# Designing a minibinder for a Lactuca deoxynucleoside kinase domain-containing protein

The target is a deoxynucleoside kinase domain-containing protein from Lactuca, possibly a single domain of it.

Target sequence: MDENQVFPKVDVHYNGTFVPNPLVYFALEVLQLNEDANEFVFFDFIKYVEKLIDFRCKHVYFYIPEARLSERLQTLQNKCDYSEFLEVANAYRHVDVYIDHDNEPIFEWIQKEQPNNE

Starting binder sequence: QIPSEEQQEEFMAKGNAVSRVAKRLLRRLRASGLSSEEFREQNQRIYRQFKREIYEVVREVYAAQ

The predicted pose of the binder on its target:
């Protein structure tokens, strides 16, 4: 445990795949970021991640710790998503990011698992 | 349908086992000193096989018809 952590820990899970029901990501690689996510806007954050992992980030997601199963995985695809991602990261001091390499319909899987399916 | 606790445990165990094999291959590949292009080509082979095996585990454990 690193009690001297200055900014939230962000782990990027990549070179892997999602599977549905239950929604899980099996990652072949994980990289811990060395920069404060609070210092980025969404677009620059994605460019930074792509440079570090040397893969294109087609679709990006993050996990909300201790949330219900249907709410655990959220999209990270625009500035509004990024604001929520930062709130989670700052509140929990750790957040996991997942890179989708395969254009899977993951947002549809998330929506179907949410309590309010309208 | 929601899989049973037993099905979920079996799925995670088998999925993790498949992942461990792929990770070992990937570590060896990264240690091999390949060019970026050679690495990407070989990584794609590892990744494709890994993904096929993960989805096979899904079918086997959940008896998807």
């Amino acid at each position: 445990m690193d009690e001297n952590q200055v900014f939230p820990k962000v782990d990027v899970h990549y070179n892997g795949t999602f599977v549905p029901n239950p929604l899980v990501y099996f990652a072949l690689e994980v990289l811990q970021l060395n920069e404060d996510a609070n210092e980025f806007v969404f677009f620059d954050f994605i460019k930074y991640v792509e440079k570090l992992i040397d893969f294109r980030c087609k679709h990006v997601y993050f996990y909300i710790p201790e949330a219900r199963l249907s709410e655990r995985l959220q999209t990270l695809q625009n500035k509004c998503d990024y604001s929520e991602f930062l709130e989670v990261a700052n509140a929990y001091r750790h957040v996991d990011v997942y890179i989708d390499h395969d254009n899977e319909p993951i947002f549809e899987w998330i929506q179907k698992e949410q309590p309010n399916n309208e | 349908q929601i899989p049973s606790e037993e099905q979920q445990e079996e799925f995670m165990a088998k999925g993790n086992a498949v992942s461990r094999v792929a990770k070992r291959l990937l570590r060896r590949l990264r240690a091999s000193g390949l060019s970026s292009e050679e690495f990407r080509e070989q990584n794609q082979r590892i990744y494709r096989q890994f993904k096929r095996e993960i989805y096979e585990v899904v079918r086997e454990v959940y008896a998807a018809q």

All structures and binding effects here are predicted by computer; none has been measured in a laboratory.

## The two helices and the target's strands

Problem: Step 1 makes the substitutions F11G and L26H in binder helix 1. F11 rests on target V19 and F26, and L26 on target E29. What happens to binding?

Solution: Predicted binding is much weaker. H26 hydrogen-bonds to E29, but G11 makes no lasting contact. Glycine removes a hydrophobic side chain and tends to loosen helices, which may outweigh the new bond. The starting binder remains the working design.

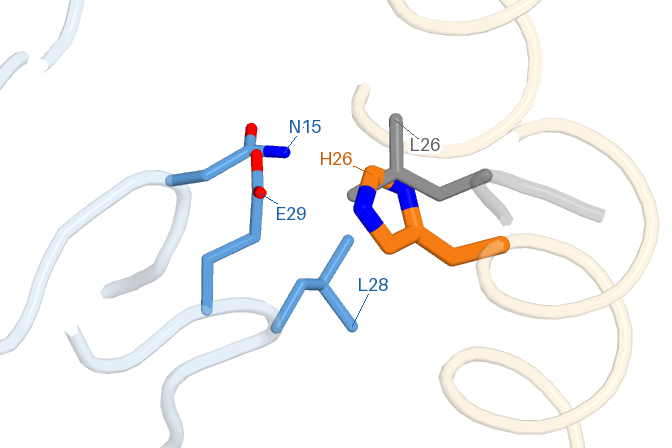
L26H is shown near target N15, L28 and E29, with the old side chain gray, the new one orange and target residues blue. These views use one predicted model apiece and draw its polar contacts as dashes; the description keeps to bonds found in a majority of the models.

Problem: Step 2 combines N16Y, I54Y and Y62F. Binder N16 grazes target F26, I54 lies against it, and Y62 meets target P22. How do aromatic replacements fare?

Solution: The modelled interface deteriorates sharply. The binder cannot be placed reliably, so crowding around F26 is only a guess.

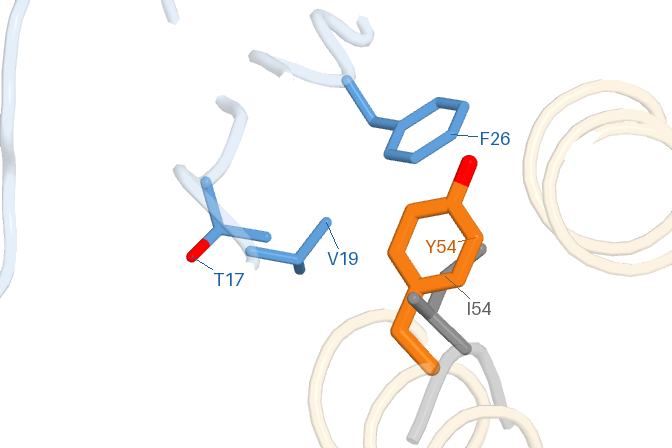
I54Y is shown with target T17, V19 and F26.

Problem: Step 3 makes Q1M and R30K. Binder Q1 brushes target N21, and R30 forms a salt bridge with target E29. What follows?

Solution: The pair is predicted to weaken binding. M1 still brushes N21 and K30 keeps the bridge, so the contacts do not explain the loss.

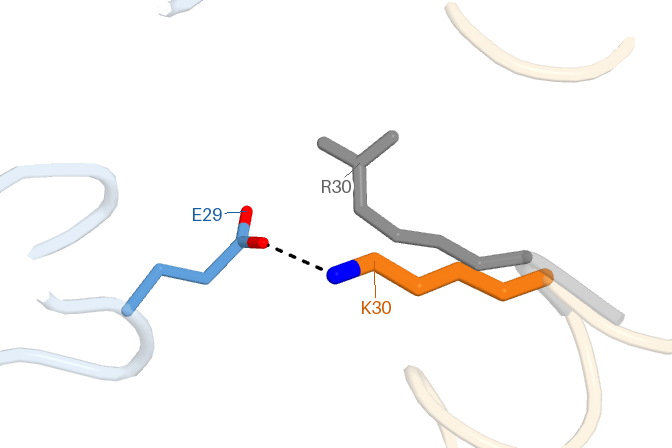
R30K is shown beside target E29.

Problem: Step 4 brings F11V, S19Y and R30N. Binder F11 covers target V19 and F26, S19 skims F26 and L28, and R30 pairs with E29. How does helix 1 respond?

Solution: Predicted binding is far weaker. Y19 lies across F26, A27 and L28 and hydrogen-bonds to the A27 backbone, but V11 and N30 hardly reach the target. The lost ring and salt bridge probably cost more than the tyrosine adds.

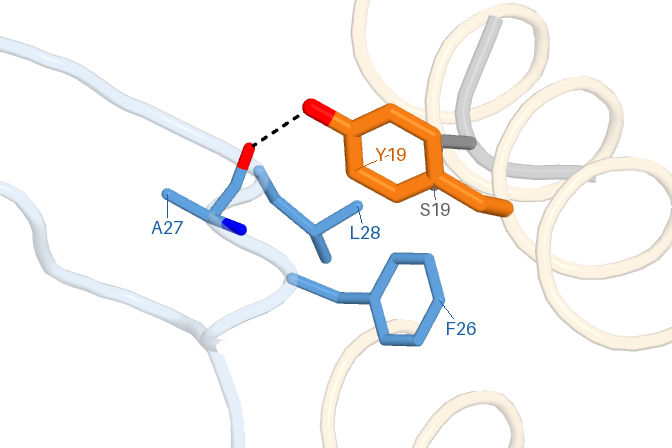
S19Y is shown with target F26, A27 and L28.

Problem: Step 5 makes K51Y and Y62L in helix 2. Binder K51 touches target T17 and bridges to D102 and E104, while Y62 meets P22. What is the effect?

Solution: The modelled interface deteriorates badly, leaving no trustworthy binding position. Removing a positive charge beside acidic residues is one plausible cause.

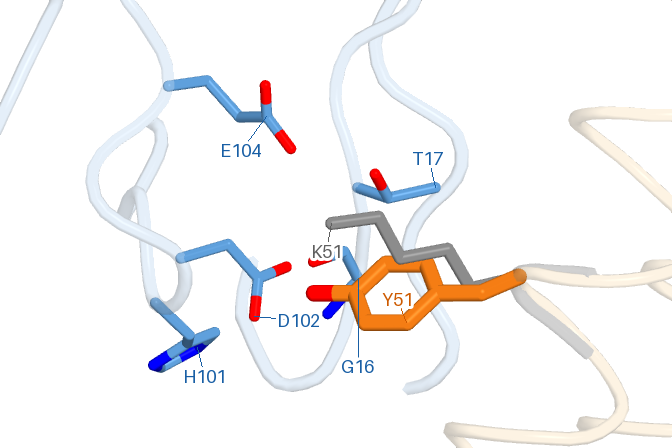
K51Y, overlaid on the earlier design's pose, is shown with target T17, D102 and E104.

Problem: Step 6 combines I46M, F50D and Y55F. Binder I46 has no regular partner, F50 covers target G16, T17, F26 and L28, and Y55 touches V19 and hydrogen-bonds to the F18 backbone. What do you expect?

Solution: The set is predicted to weaken binding greatly, and the complex's arrangement becomes uncertain. D50 is a natural suspect, since burying a charge against hydrophobic residues is costly.

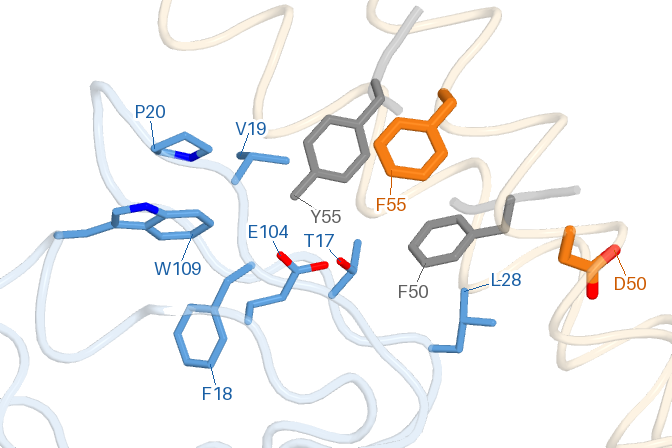
Y55F and F50D, overlaid on the earlier design's pose, are shown with target F18, V19 and L28.

Problem: Step 7 makes S19M and F50L. Binder S19 only skims target F26 and L28, whereas F50 spans G16, T17, F26 and L28. What does this redistribution of bulk do?

Solution: Predicted binding is weaker. M19 settles against F26, A27 and L28, but L50 retains only L28. Leucine seems too small to replace the ring.

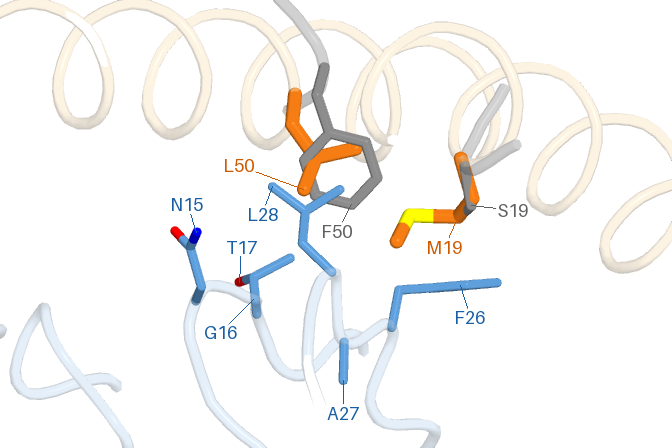
F50L and S19M are shown with target G16, T17, F26, A27 and L28.

## The acidic loop and the neighbouring hydrophobic patch

Problem: The working design is still the starting binder, and step 8 applies S19T, Y47R and V61A. Binder S19 skims target F26 and L28, and V61 has no regular partner. Y47 touches N15, G16 and D102, hydrogen-bonding to D102 and the G16 backbone. What results?

Solution: The substitutions are predicted to strengthen binding, and this becomes the working design. R47 keeps the G16 bond, forms a salt bridge with D102, hydrogen-bonds to N15 and touches H101. T19 makes only light contact and A61 none that lasts. Arginine's fit to the acidic loop is the likeliest reason, though it is not tested alone.

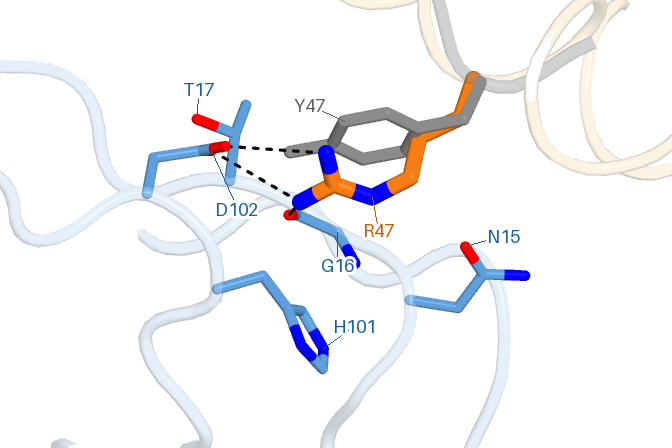
Y47R is shown with target N15, G16, H101 and D102.

Problem: Step 9 makes P3E, F11Y and I54F. In the new working design, P3 brushes target N21, F11 touches V19, P22 and F26, and I54 meets F26. How does binding change?

Solution: The modelled interface deteriorates markedly. F54 reaches V19 and F26, but Y11 keeps only P22, E3 loses touch, and binder V58 leaves V19. The bulkier rings may be competing for space.

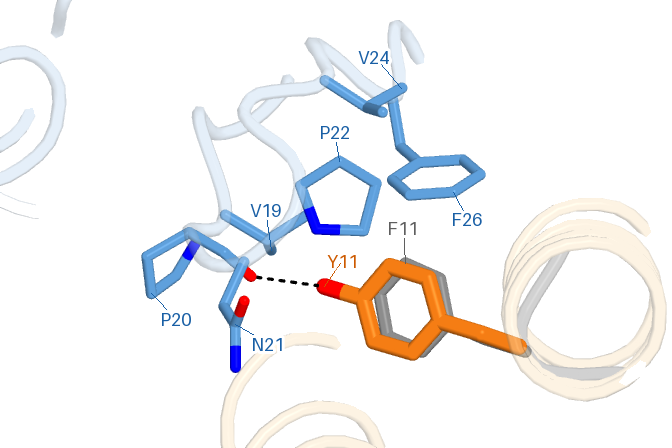
F11Y is shown with target V19, P22 and F26.

Problem: Step 10 combines N16L, N43E and Y55R. Binder N16 grazes target F26, N43 hydrogen-bonds to N15, and Y55 contacts V19 and the F18 backbone. What does this mix do?

Solution: Predicted binding is much weaker. L16 meets F26 and R55 bridges to E104, but the old bonds to N15 and F18 vanish, as does binder R40's bridge to target D54. A new charge pair apparently cannot cover these losses.

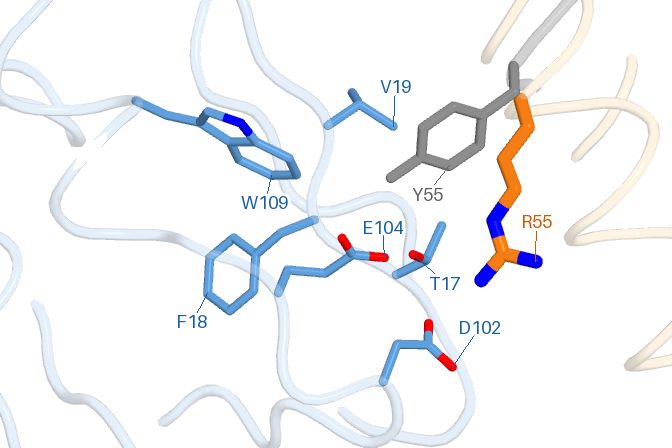
Y55R is shown with target F18, V19 and E104.

Problem: Step 11 makes N43L, K51Y and Y62V. Binder N43 bonds to target N15, K51 touches T17 and pairs with D102, and Y62 now meets N21. How do less polar side chains fare?

Solution: They are predicted to weaken binding severely, and no dependable placement emerges. As in step 5, K51 and Y62 change together, so their roles cannot be separated.

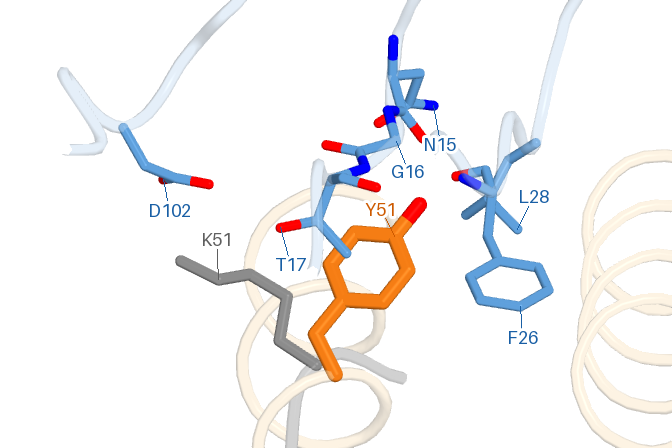
K51Y, overlaid on the earlier design's pose, is shown with target N15, T17 and D102.

Problem: Step 12 brings F11M, M12W and F50Y. Binder F11 touches target V19, P22 and F26; M12 touches V24 and F26; F50 touches G16, F26 and L28. What happens around F26?

Solution: The modelled interface deteriorates greatly. W12 keeps the old partners, but M11 disengages, Y50 loses G16, and binder R47 loses its bonds to N15 and G16. The added hydroxyl may disturb that network.

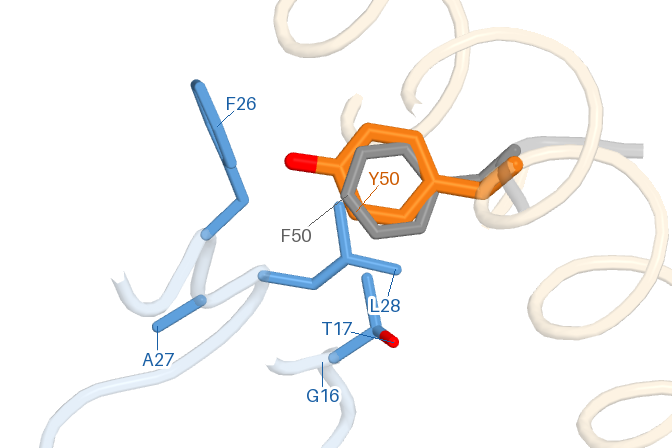
F50Y is shown with target G16, F26 and L28.

Problem: Step 13 makes F11N and L26Y. Binder F11 covers target V19, P22 and F26, and L26 lies against L28 and E29. What is your guess?

Solution: Predicted binding is far weaker. N11 merely brushes N21, and Y26 keeps E29 but not L28. Both changes give up hydrophobic contact, the probable cost.

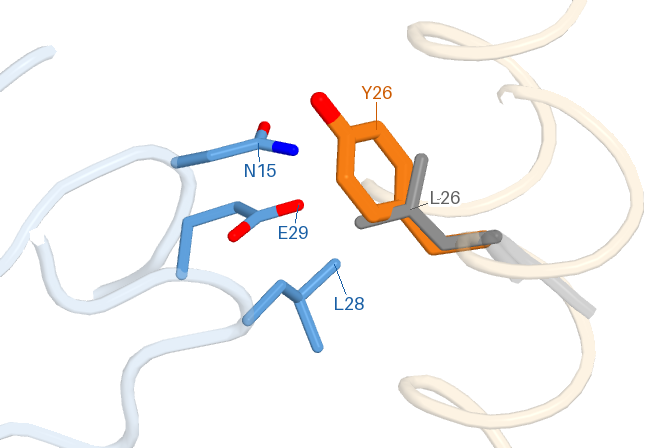
L26Y is shown with target N15, L28 and E29.

## The rim and the centre of the site

Problem: Step 14 makes P3L and R40N. Binder P3 brushes target N21, and R40 bridges to target D54. How much do they matter?

Solution: Predicted binding is essentially unchanged, and the working design stays. L3 brushes P22, N40 has no regular partner, and binder Y62 gains a bond to the N21 backbone. The lost bridge seems dispensable, unless that gain offsets it.

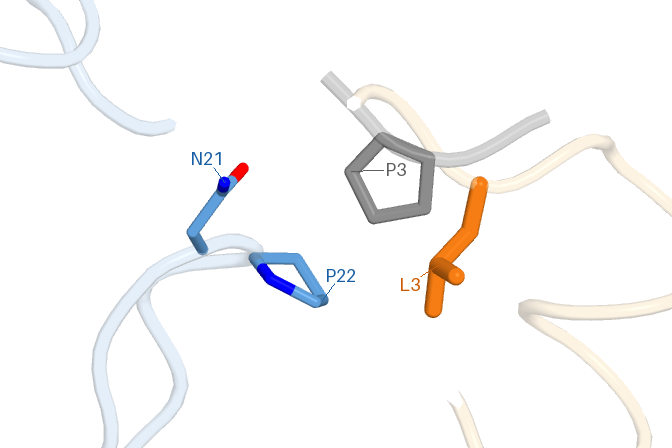
P3L is shown with target N21 and P22.

Problem: Step 15 combines L26F, R30A and Y55F. Binder L26 touches target L28 and E29, R30 pairs with E29, and Y55 contacts V19 and the F18 backbone. What follows?

Solution: The set is predicted to weaken binding. The binder's new F55 touches V19, P20 and W109 but cannot bond to F18. Its F26 only grazes N15, and A30 disengages. Letting go of L28 and E29 probably contributes.

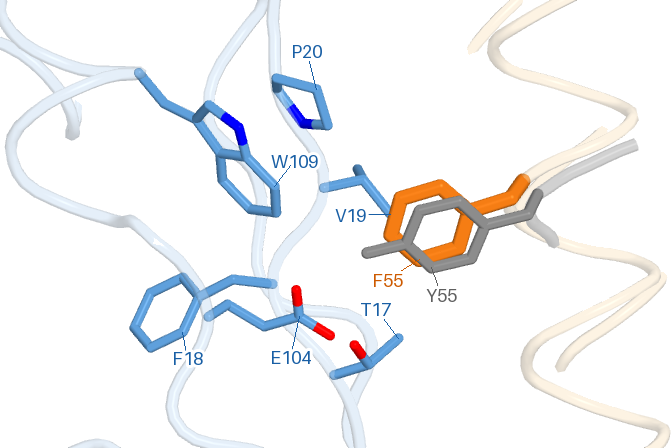
Y55F is shown with target F18, V19, P20 and W109.

Problem: Step 16 makes R47E and Y62K. Binder R47 engages target N15, G16, H101 and D102, while Y62 meets N21. What do the new charges do?

Solution: The modelled interface deteriorates sharply, with no credible docking position. Repulsion between E47 and D102 would fit, although Y62K may share the blame.

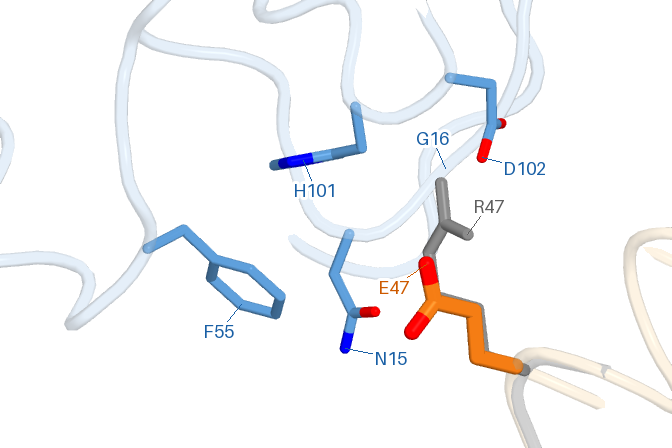
R47E, overlaid on the earlier design's pose, is shown with target N15, G16, H101 and D102.

Problem: Step 17 brings F50I and K51H. Binder F50 covers target G16, F26 and L28, and K51 touches T17 and bridges to D102. What is the result?

Solution: Predicted binding is much weaker. I50 keeps only L28, and H51 only T17. Isoleucine probably underfills the site, while histidine is shorter than lysine and mostly uncharged.

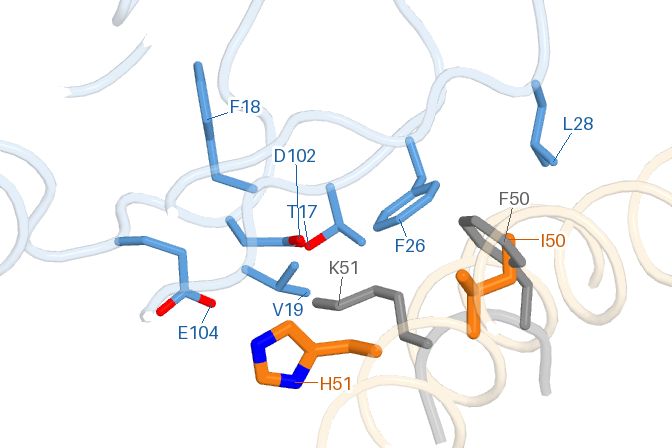
K51H and F50I are shown with target T17, F26, L28 and D102.

Problem: Step 18 makes K23L and F50W. Binder K23 lies against target L28, and F50 against G16, F26 and L28. How is the exchange received?

Solution: It is predicted to weaken binding greatly. L23 keeps L28 and W50 adds T17, though binder A22 slips off L28. The contacts explain little, but tryptophan may wedge the surfaces apart.

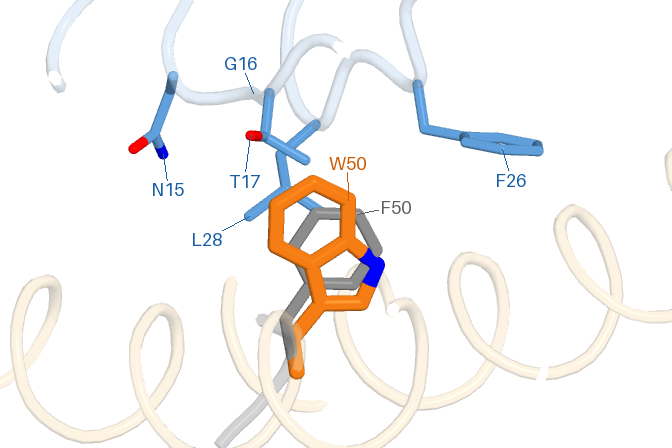
F50W is shown with target G16, T17, F26 and L28.

Problem: Step 19 makes I54M and V58K. Binder I54 rests on target F26, and V58 on V19. What do longer side chains do here?

Solution: Predicted binding is stronger, and this becomes the working design. M54 keeps F26, while K58 keeps V19 and hydrogen-bonds to the P20 backbone. Binder Q8 also meets P22, and Y62 bonds to the N21 backbone. Lysine's greasy stem and polar tip plausibly suit this border, though M54 may contribute.

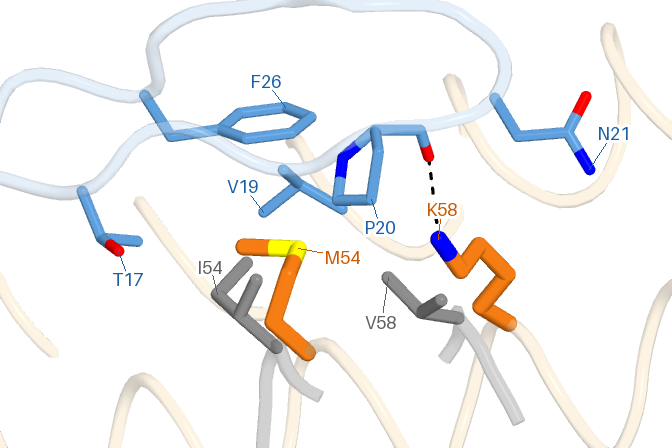
V58K and I54M are shown with target V19, P20 and F26.

## What the target wants

The best design carries S19T, Y47R, I54M, V58K and V61A. It is predicted to bind more strongly than the starting binder, with a confidently modelled interface.

Final binder sequence: QIPSEEQQEEFMAKGNAVTRVAKRLLRRLRASGLSSEEFREQNQRIRRQFKREMYEVKREAYAAQ

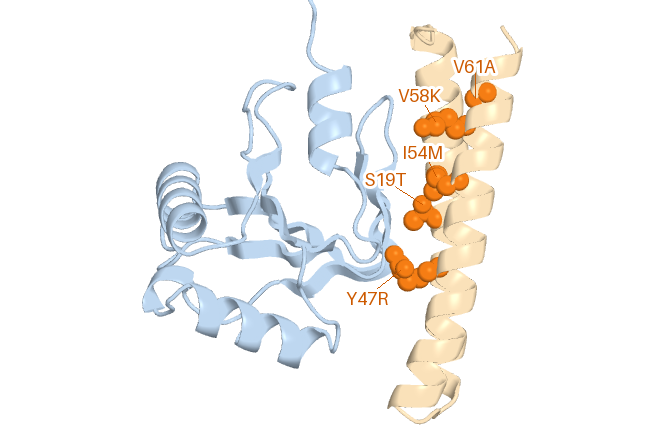
The whole final complex is shown with the target pale blue, the binder pale orange and the substituted side chains as orange spheres.

Every step changes several residues, so single-position preferences are inferences. The predictions favor a hydrophobic centre over target V19, V24, F26 and L28, built from binder F11, M12, L26, F50 and M54. Phenylalanine appears to fit positions 11 and 50 closely: every variant replacing either has weaker predicted binding, whether the newcomer is smaller, larger or more polar.

Around that centre, the predictions favor long, positive side chains: R47 and K51 toward target D102 and E104, R30 toward E29, and K58 toward the P20 backbone. They also favor keeping N43 beside target N15, and tyrosines at 55 and 62 along the V19 to N21 stretch. Binder positions 3 and 40 look more tolerant. Avoid acidic residues at 47 or 50, and avoid trading the central rings for extra contacts elsewhere.